Substitutions in an antibody against a DUF4224 protein

The target was a DUF4224 domain-containing protein from Burkholderiales, possibly one domain of a longer chain. Its site comprised the N-terminal tail and two helical stretches, mixing nonpolar and charged side chains.

Target sequence: MADLILSSLEIEALTGYKQPAMQLTALKAQGFHRARRNAAGQVVLERAHYDAVCTGREQTAPPPALRPVKPPRLRTVT

Starting antibody Fv: VH: QVQLQQSDAELVKPGASVKISCKASGYSFRISSMHWAKQKPEQGLEWIGYIWAGIGVIKYNEKFKGKATLTADKSSSTAYMQLNSLTSEDSAVYFCKRESTMHWGQGTTLTVSS VL: DIQMTQSPASLSVSVGETVTITCRASENINNELAWYQQKQGKSPQLLVYAASKLADGVPSRFSGSGSGTQYSLKINSLQSEDFGSYYCQHSDSLPITFGGGTRLEIK

Computed backbone of the complex, before any changes:
């Protein structure tokens, strides 16, 4: 069960955000359309979905323009 | 069945380098980060760092920067950790571990002796 | 760095007794806490993740609890196969750190 979804550290590494709302927005922008928040408000992303999306990108991006998601740097304040 | 198979025990001299391998099977290597930990007898566990080959991210515990170098070969589903400038303080059991705390390798014992 | 203070360091108990091991984090770790059992000469095995969720195949006599900075592992009706070392680990932020361990010995 623990290995079926990405860990909180992995979601943070993938999105650049610690806050769930920002994480979800970044994941959807990256094409992870099944990403969601559970009843406790935590972001859920299944490893199978992550793998499928990333495999599709590799097959459809002939000139690699590698763009790690670098979301806006507004992780703190207000 | 997920398995992490580590390389055999190493006996090395001070000042040498060693490269420990961790071959993953039973899952797609790219879907998870791979962590490394050190356990000295009677001293518990220390986290060394992780490599997530699927997204090209490597993170180190500051304590191990310069000591450990993490790499991976996606084609062989193998993660590697190189330890440099070995001293007796590096004698320990080293584990690889798939993220989400589910699966650990069997451990690789490193003995650094003069 | 988040420090994990685990207690007791060792414990000698009889089969059938109830044991509680505690971990205190130096700051809130948001239930990102795991418990491991390690037998002599073996790799650690996951018992509990997310502070309170039991890993697959782990007997129900094990339970985890806590929140914030204080967490516990409870073993009800201790069995002879439960002896060994126990570690907590947080994964709230980097670096990941472990508790110092608890050696559980059967009296």
């Amino acid at each position: 069960m623990a290995d079926l979804i990405l860990s909180s550290l992995e979601i943070e590494a993938l999105t650049g955000y610690k806050q769930p709302a920002m994480q979800l927005t970044a994941l959807k922008a990256q094409g992870f359309h099944r990403a969601r928040r559970n009843a406790a408000g935590q972001v859920v992303l299944e490893r199978a979905h992550y793998d499928a999306v990333c495999t599709g990108r590799e097959q459809t991006a002939p000139p690699p323009a590698l763009r790690p998601v670098k979301p806006p740097r507004l992780r703190t304040v207000t | 069945q997920v398995q992490l198979q580590q390389s055999d025990a190493e006996l090395v001299k001070p000042g040498a380098s060693v490269k420990i391998s961790c071959k993953a099977s039973g899952y797609s290597f790219r879907i998870s980060s791979m962590h490394w930990a050190k356990q000295k007898p009677e001293q518990g566990l220390e986290w060394i760092g992780y490599i997530w080959a699927g997204i090209g991210v490597i993170k180190y515990n500051e304590k191990f920067k310069g000591k450990a170098t993490l790499t991976a070969d996606k084609s062989s589903s193998t993660a590697y950790m190189q330890l440099n400038s070995l001293t007796s303080e590096d004698s320990a059991v080293y584990f690889c571990k798939r993220e989400s705390t589910m699966h650990w390798g069997q451990g690789t014992t490193l003995t650094v002796s003069s | 760095d988040i420090q994990m203070t685990q207690s007791p360091a060792s414990l000698s108990v009889s089969v059938g007794e109830t044991v509680t091991i505690t971990c205190r984090a130096s700051e809130n770790i948001n239930n990102e806490l795991a418990w491991y059992q390690q037998k002599q000469g073996k790799s650690p095995q996951l018992l509990v993740y997310a502070a309170s969720k039991l890993a697959d195949g782990v007997p129900s006599r094990f339970s985890g609890s806590g929140s914030g900075t204080q967490y516990s592992l409870k073993i009800n009706s201790l069995q002879s196969e439960d002896f060994g070392s126990y570690y907590c680990q947080h994964s709230d932020s980097l670096p990941i750190t472990f508790g110092g361990g608890t050696r559980l010995e059967i009296k």

Residues are numbered sequentially along each chain, and heavy and light denote the antibody's chains. All structures and effects on binding were computed, not measured.

Trial 1 introduced heavy Ile31Gln/Trp52Val/Arg98Gln. Ile31 had touched target Arg47, Tyr50 and Asp51, Trp52 had covered target Leu6, Glu10, Ala13 and Tyr50, and Arg98 had paired with target Asp3. The predicted effect was strongly negative. The antibody could not be placed reliably, perhaps because nonpolar surface and a salt bridge were removed together.

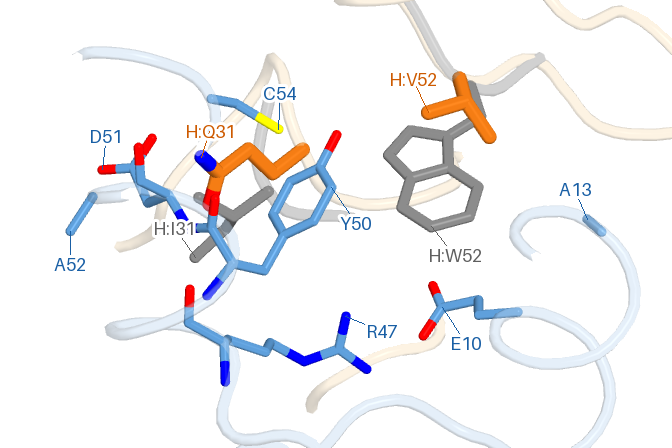
Heavy Trp52Val/Ile31Gln overlaid on the starting pose near target Glu10, Arg47 and Tyr50, with old side chains gray, new ones orange and target residues blue. Each close-up shows one of several predicted models, with close polar atoms joined by dashes; the text follows the consensus of the predictions, so the two can differ.

Trial 2 combined heavy Ser28Thr with light Asp56Gly/Ser91Met. The old residues had only grazed the target, at Asp51, at Met1, and at Ser8 and Leu9, respectively. The set was predicted to destabilize the complex greatly. No dependable pose emerged, which such faint contacts did not explain.

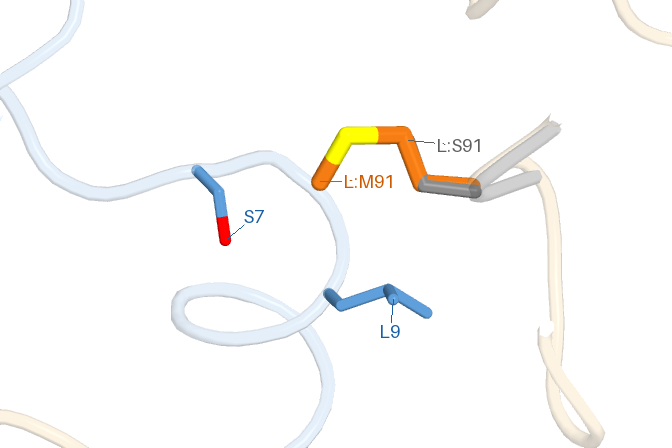
Light Ser91Met overlaid on the starting pose near target Ser7 and Leu9.

Trial 3 made heavy Arg30Leu/Ser33Lys/Ile55Met. Arg30 had bonded to target Thr55 and Glu58, Ser33 had hydrogen-bonded to target Glu10, and Ile55 had rested against target Leu14. The prediction was sharply negative, with no reliable pose. Lost polar bonds or crowding by the long lysine may have contributed.

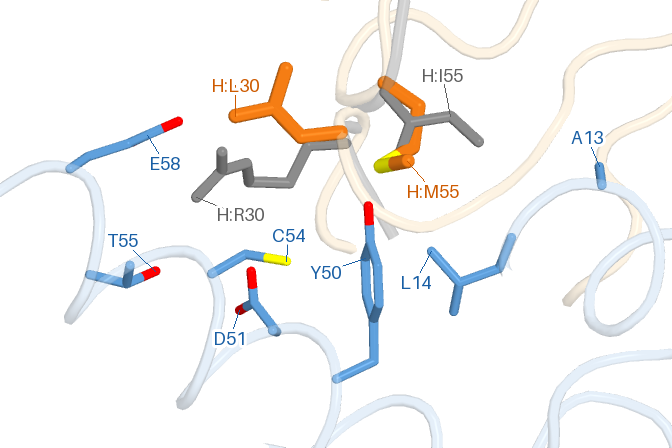
Heavy Ile55Met/Arg30Leu overlaid on the starting pose near target Leu14, Thr55 and Glu58.

Trial 4 tested heavy Ser28Arg with light Asp56Thr/Ser91Ile, again replacing residues that skimmed target Asp51, Met1, Ser8 and Leu9. Severe destabilization was predicted, and placement was uncertain. Light position 91 may have lacked room for either methionine or isoleucine, though neither was tested alone.

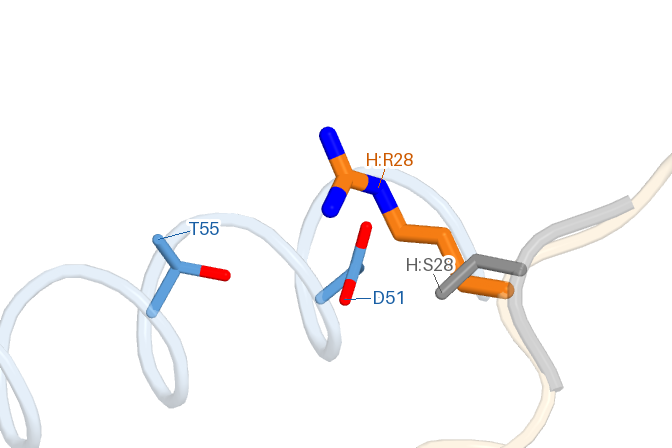
Heavy Ser28Arg overlaid on the starting pose near target Asp51 and Thr55.

Trial 5 paired heavy Ser33Lys with light Tyr49Phe. The serine had bonded to target Glu10, and the framework tyrosine had lain against target Met1 and Ala2. The predicted effect was strongly negative, leaving the pose unresolved. Lysine complements glutamate in charge, but may not have fitted a serine's space.

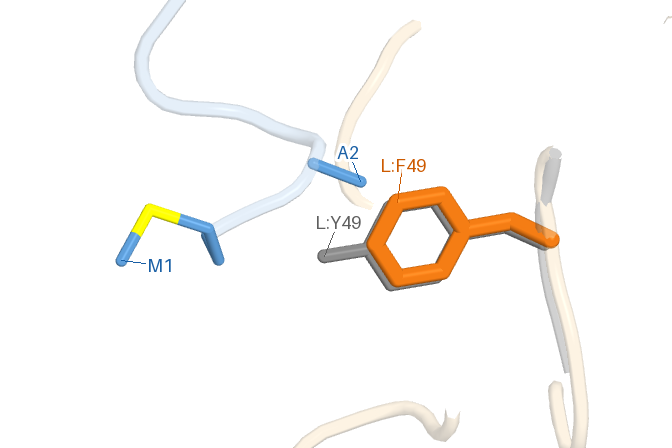
Light Tyr49Phe overlaid on the starting pose near target Met1 and Ala2.

Trial 6 joined heavy Ser28Pro to light Leu94Asn. The serine had brushed target Asp51, while the leucine had packed against target Leu9. The pair was predicted to destabilize the complex substantially, and gave no trustworthy pose. Proline may have distorted its loop, or polar asparagine may have suited Leu9 poorly.

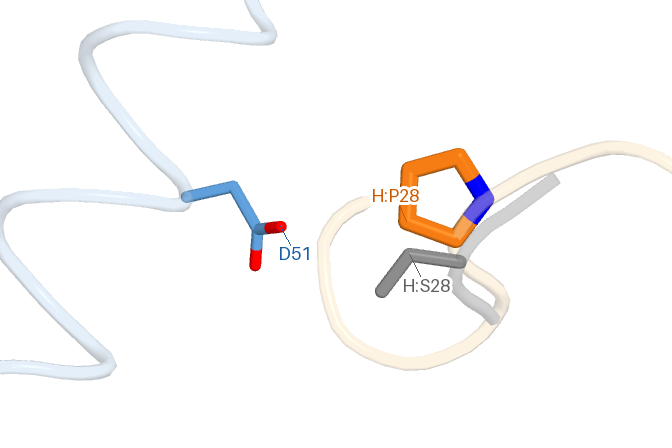
Heavy Ser28Pro overlaid on the starting pose near target Asp51.

Trial 7 introduced heavy Glu99Asp/Met102Gln and light Ser93Thr. Glu99 had hydrogen-bonded to target Ser7, Met102 had covered target Ala2 and Asp3, and Ser93 had grazed target Leu9 and Lys18. A large negative effect was predicted. Placement was unreliable, possibly reflecting poorer packing against the target's tail.

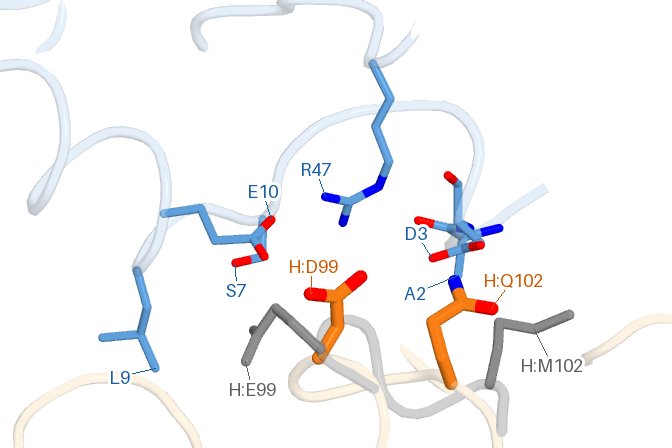
Heavy Glu99Asp/Met102Gln overlaid on the starting pose near target Ala2, Asp3 and Ser7.

Trial 8 made heavy Ser33Asp/Trp52Phe/Gly54Asp. Ser33 and Trp52 had both contacted target Glu10, and Gly54 had just reached target Tyr50. Strong destabilization was predicted, without a settled pose. The added carboxylates may have been repelled by this acidic surface.

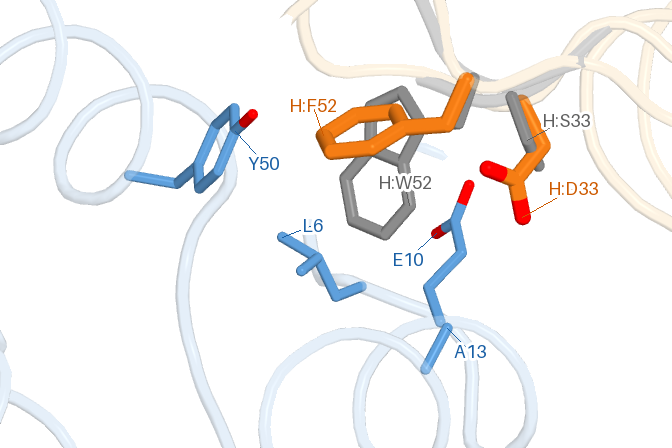
Heavy Trp52Phe/Ser33Asp overlaid on the starting pose near target Glu10 and Tyr50.

Trial 9 tested heavy Ser28Met/Glu99Asp, altering the faint contact with target Asp51 and the residue bonded to target Ser7. The predicted effect was strongly negative. No reliable pose was available to explain it, and the starting antibody remained the best design so far.

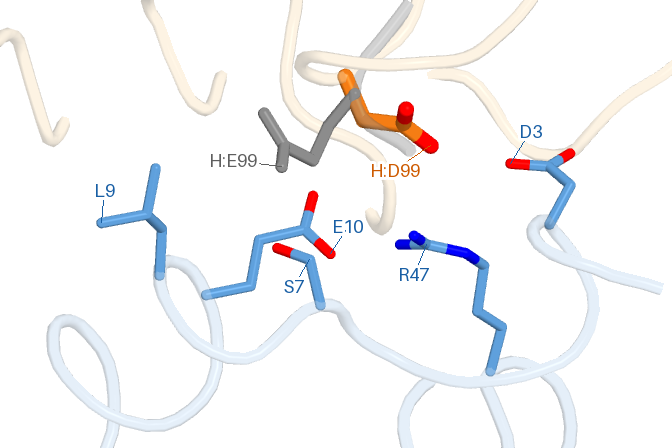
Heavy Glu99Asp overlaid on the starting pose near target Ser7, Glu10 and Arg47.

Trial 10 introduced heavy Ile31Arg/Gly54Arg/Thr101Ala. Ile31 had leaned on target Arg47, Tyr50 and Asp51, Gly54 had grazed that same tyrosine, and Thr101 had lacked a steady contact. The set was predicted to stabilize the complex greatly and was carried forward.

Heavy Arg31 kept a backbone hydrogen bond to target Arg47 and added a salt bridge to Asp51. Heavy Arg54 bridged to target Asp51 and Glu58, touched Cys54 and hydrogen-bonded to Thr55, while heavy Ala101 made no lasting contact. Heavy Arg30 and Trp52 gained hydrogen bonds to target Tyr50, although those from heavy Arg30 to target Thr55 and heavy Ser33 to target Glu10 disappeared. Long, positive side chains meeting an acidic helix probably drove the gain, but no single substitution could be credited.

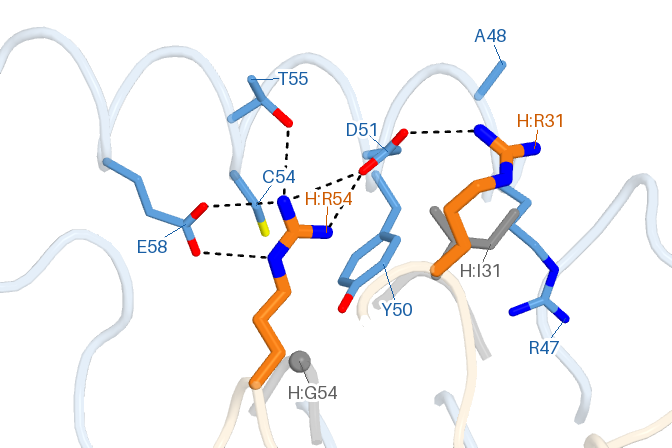
Heavy Ile31Arg/Gly54Arg beside target Arg47, Asp51, Cys54, Thr55 and Glu58.

Trial 11 paired heavy Ser28Thr with light Leu94Ile. The serine now had no steady partner, and the leucine lay against target Leu9. The predicted effect was negative, so neither was kept. Light Ile94 only brushed Leu9, while light Asp92 gained a backbone hydrogen bond and a salt bridge to target Lys18. These mixed changes offered no clear cause.

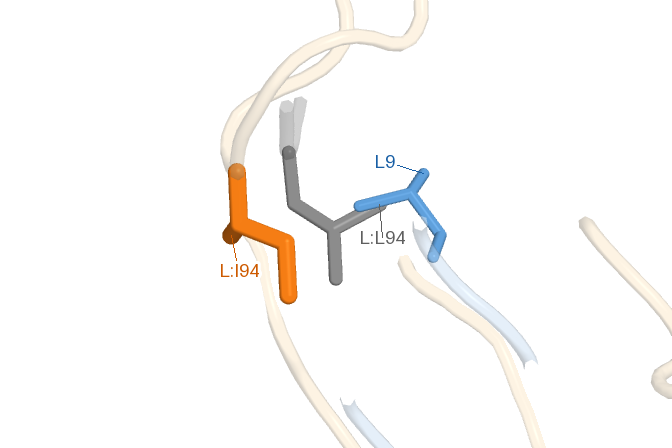
Light Leu94Ile beside target Leu9.

Trial 12 combined heavy Phe29Ile, at a position without steady target contact, with light Leu94Ile, opposite target Leu9. This pair was predicted to stabilize the complex and gave the best design so far. Light Ile94 again skimmed Leu9, light Asp92 gained the backbone bond to target Lys18, and heavy Arg31 lost packing against target Asp51. Heavy Ile29 found no steady partner. Since trial 11 shared the light substitution, the difference lay in the heavy substitutions, perhaps through the shape of their loop.

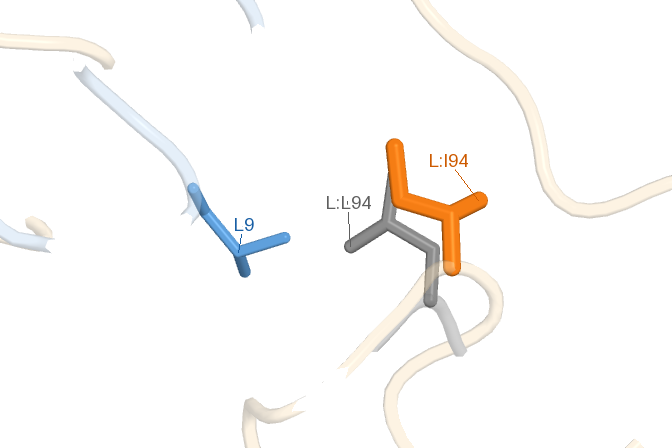
Light Leu94Ile next to target Leu9.

Trial 13 made heavy Trp52Phe/Glu99Asp. Trp52 had covered target Glu10, Ala13 and Leu14 and hydrogen-bonded to Tyr50, while Glu99 had bonded to target Ser7 and touched Leu9 and Glu10. The predicted effect was positive, and both were retained.

Heavy Phe52 packed against just target Glu10 and Tyr50. Heavy Asp99 kept the Ser7 bond and gained a salt bridge to target Arg47, despite lying near the like-charged Glu10. Heavy Ser33 regained a hydrogen bond to that glutamate, and heavy Arg31 again packed against target Asp51. The smaller side chains may have allowed a closer fit. Each had appeared in unfavorable sets earlier, so the accompanying residues evidently mattered.

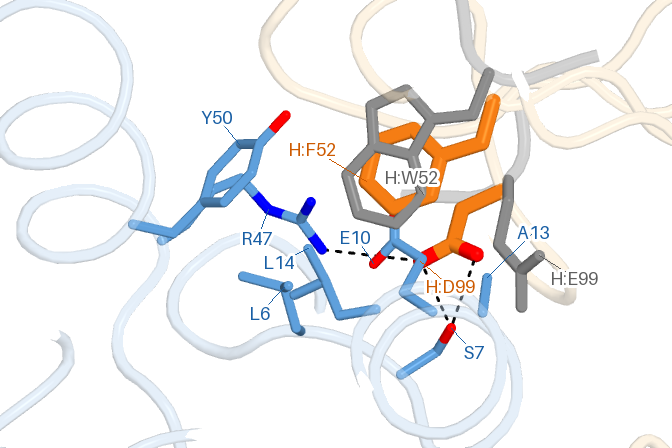
Heavy Trp52Phe/Glu99Asp beside target Ser7, Glu10, Arg47 and Tyr50.

Trial 14 tested light Tyr49Glu/Asp92Asn. Tyr49 had covered target Met1 and Ala2 and bonded to the Met1 backbone, and Asp92 had made a backbone bond to target Lys18. The predicted effect was about neutral, and the pair was not adopted. Light Glu49 still touched Met1 but bonded to the Ala2 backbone, and light Asn92 preserved the Lys18 bond. Light Lys53 gained packing against target Met1 as heavy Arg31 lost it against target Asp51. These exchanges plausibly balanced.

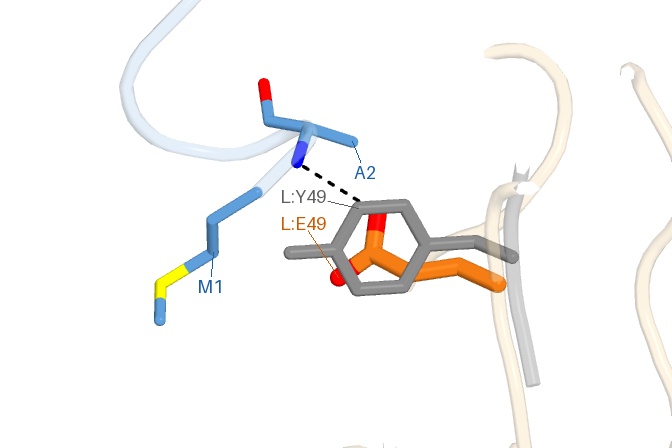
Light Tyr49Glu beside target Met1 and Ala2.

Trial 15 introduced heavy Arg31Ile/Phe52Trp, restoring two starting residues. Arg31 had paired with target Asp51, and Phe52 had touched target Glu10 and Tyr50. The complex was predicted to be greatly destabilized. The tryptophan recovered its broader contacts, but isoleucine could not form the salt bridge. Packing was also lost between heavy Ser33 and target Glu10, and from heavy Tyr50 and Val57 to target Ala13. The missing charge, the bulkier ring or both may have been responsible.

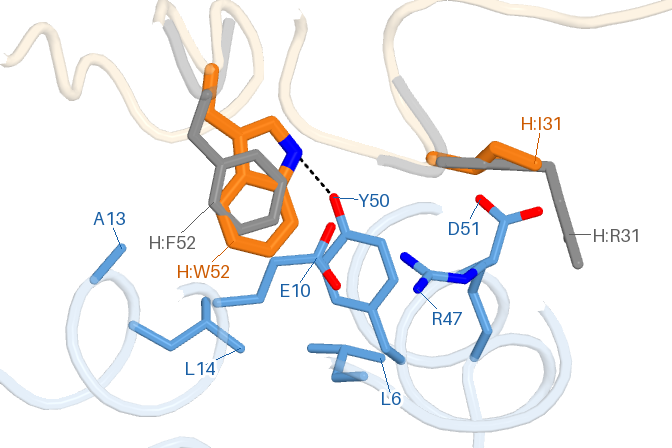
Heavy Phe52Trp/Arg31Ile beside target Glu10, Ala13, Tyr50 and Asp51.

Trial 16 paired heavy Tyr50Pro with light Asp92Pro. The tyrosine had rested on target Ala13, and the aspartate had made the backbone bond to target Lys18. A strongly negative effect was predicted. Both prolines merely grazed the target, heavy Ile55 and Val57 lost their packing against target Ala13, and heavy Arg30 lost its backbone bond to target Tyr50. Proline restricts the backbone and lacks an amide hydrogen, so it may have reshaped these loops.

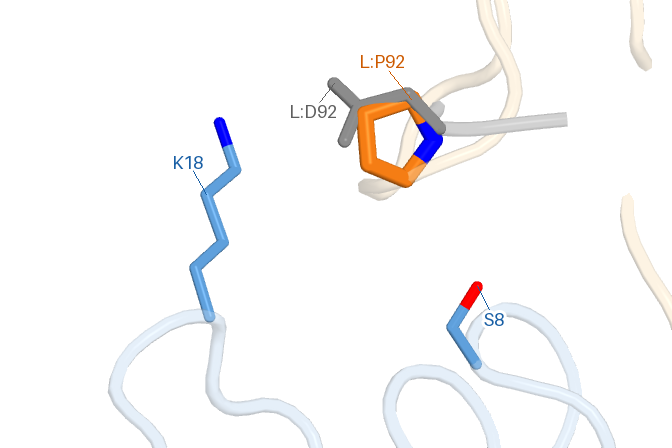
Light Asp92Pro beside target Ser8 and Lys18.

The overall best design came from trial 13, and its complex was predicted to be far more stable than the starting one. It carried heavy Phe29Ile/Ile31Arg/Trp52Phe/Gly54Arg/Glu99Asp/Thr101Ala and light Leu94Ile.

Final sequence: VH: QVQLQQSDAELVKPGASVKISCKASGYSIRRSSMHWAKQKPEQGLEWIGYIFARIGVIKYNEKFKGKATLTADKSSSTAYMQLNSLTSEDSAVYFCKRDSAMHWGQGTTLTVSS VL: DIQMTQSPASLSVSVGETVTITCRASENINNELAWYQQKQGKSPQLLVYAASKLADGVPSRFSGSGSGTQYSLKINSLQSEDFGSYYCQHSDSIPITFGGGTRLEIK

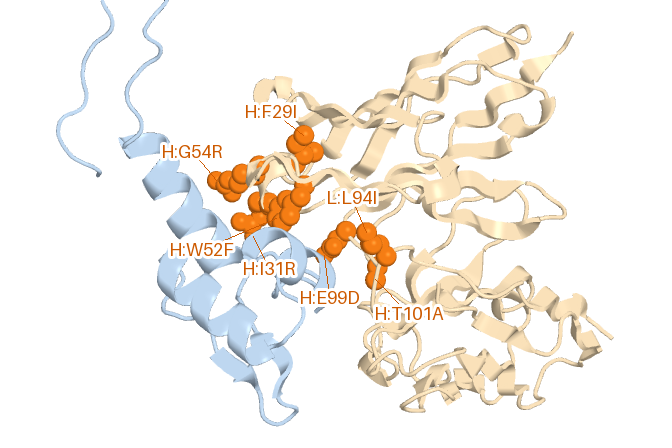
The whole final complex, with the target pale blue, the antibody pale orange and side chains that differ from the start as orange spheres.

Against this target, the predictions favored arginines at heavy 31 and 54, facing the acidic patch of target Asp51 and Glu58. With those present, they favored heavy Phe52 against target Glu10 and Tyr50 together with heavy Asp99 reaching target Ser7 and Arg47. The preferred design also kept a small hydrogen-bonding residue at heavy 33, and nonpolar packing from heavy 50, 55 and 57 against target Ala13, light 94 and 96 against target Leu9, and heavy 102 against the target's tail. The predictions disfavored sets containing a charge at heavy 33, aspartate at heavy 54, or proline in the binding loops. Because substitutions always came in groups, these preferences applied most securely to the combinations tested.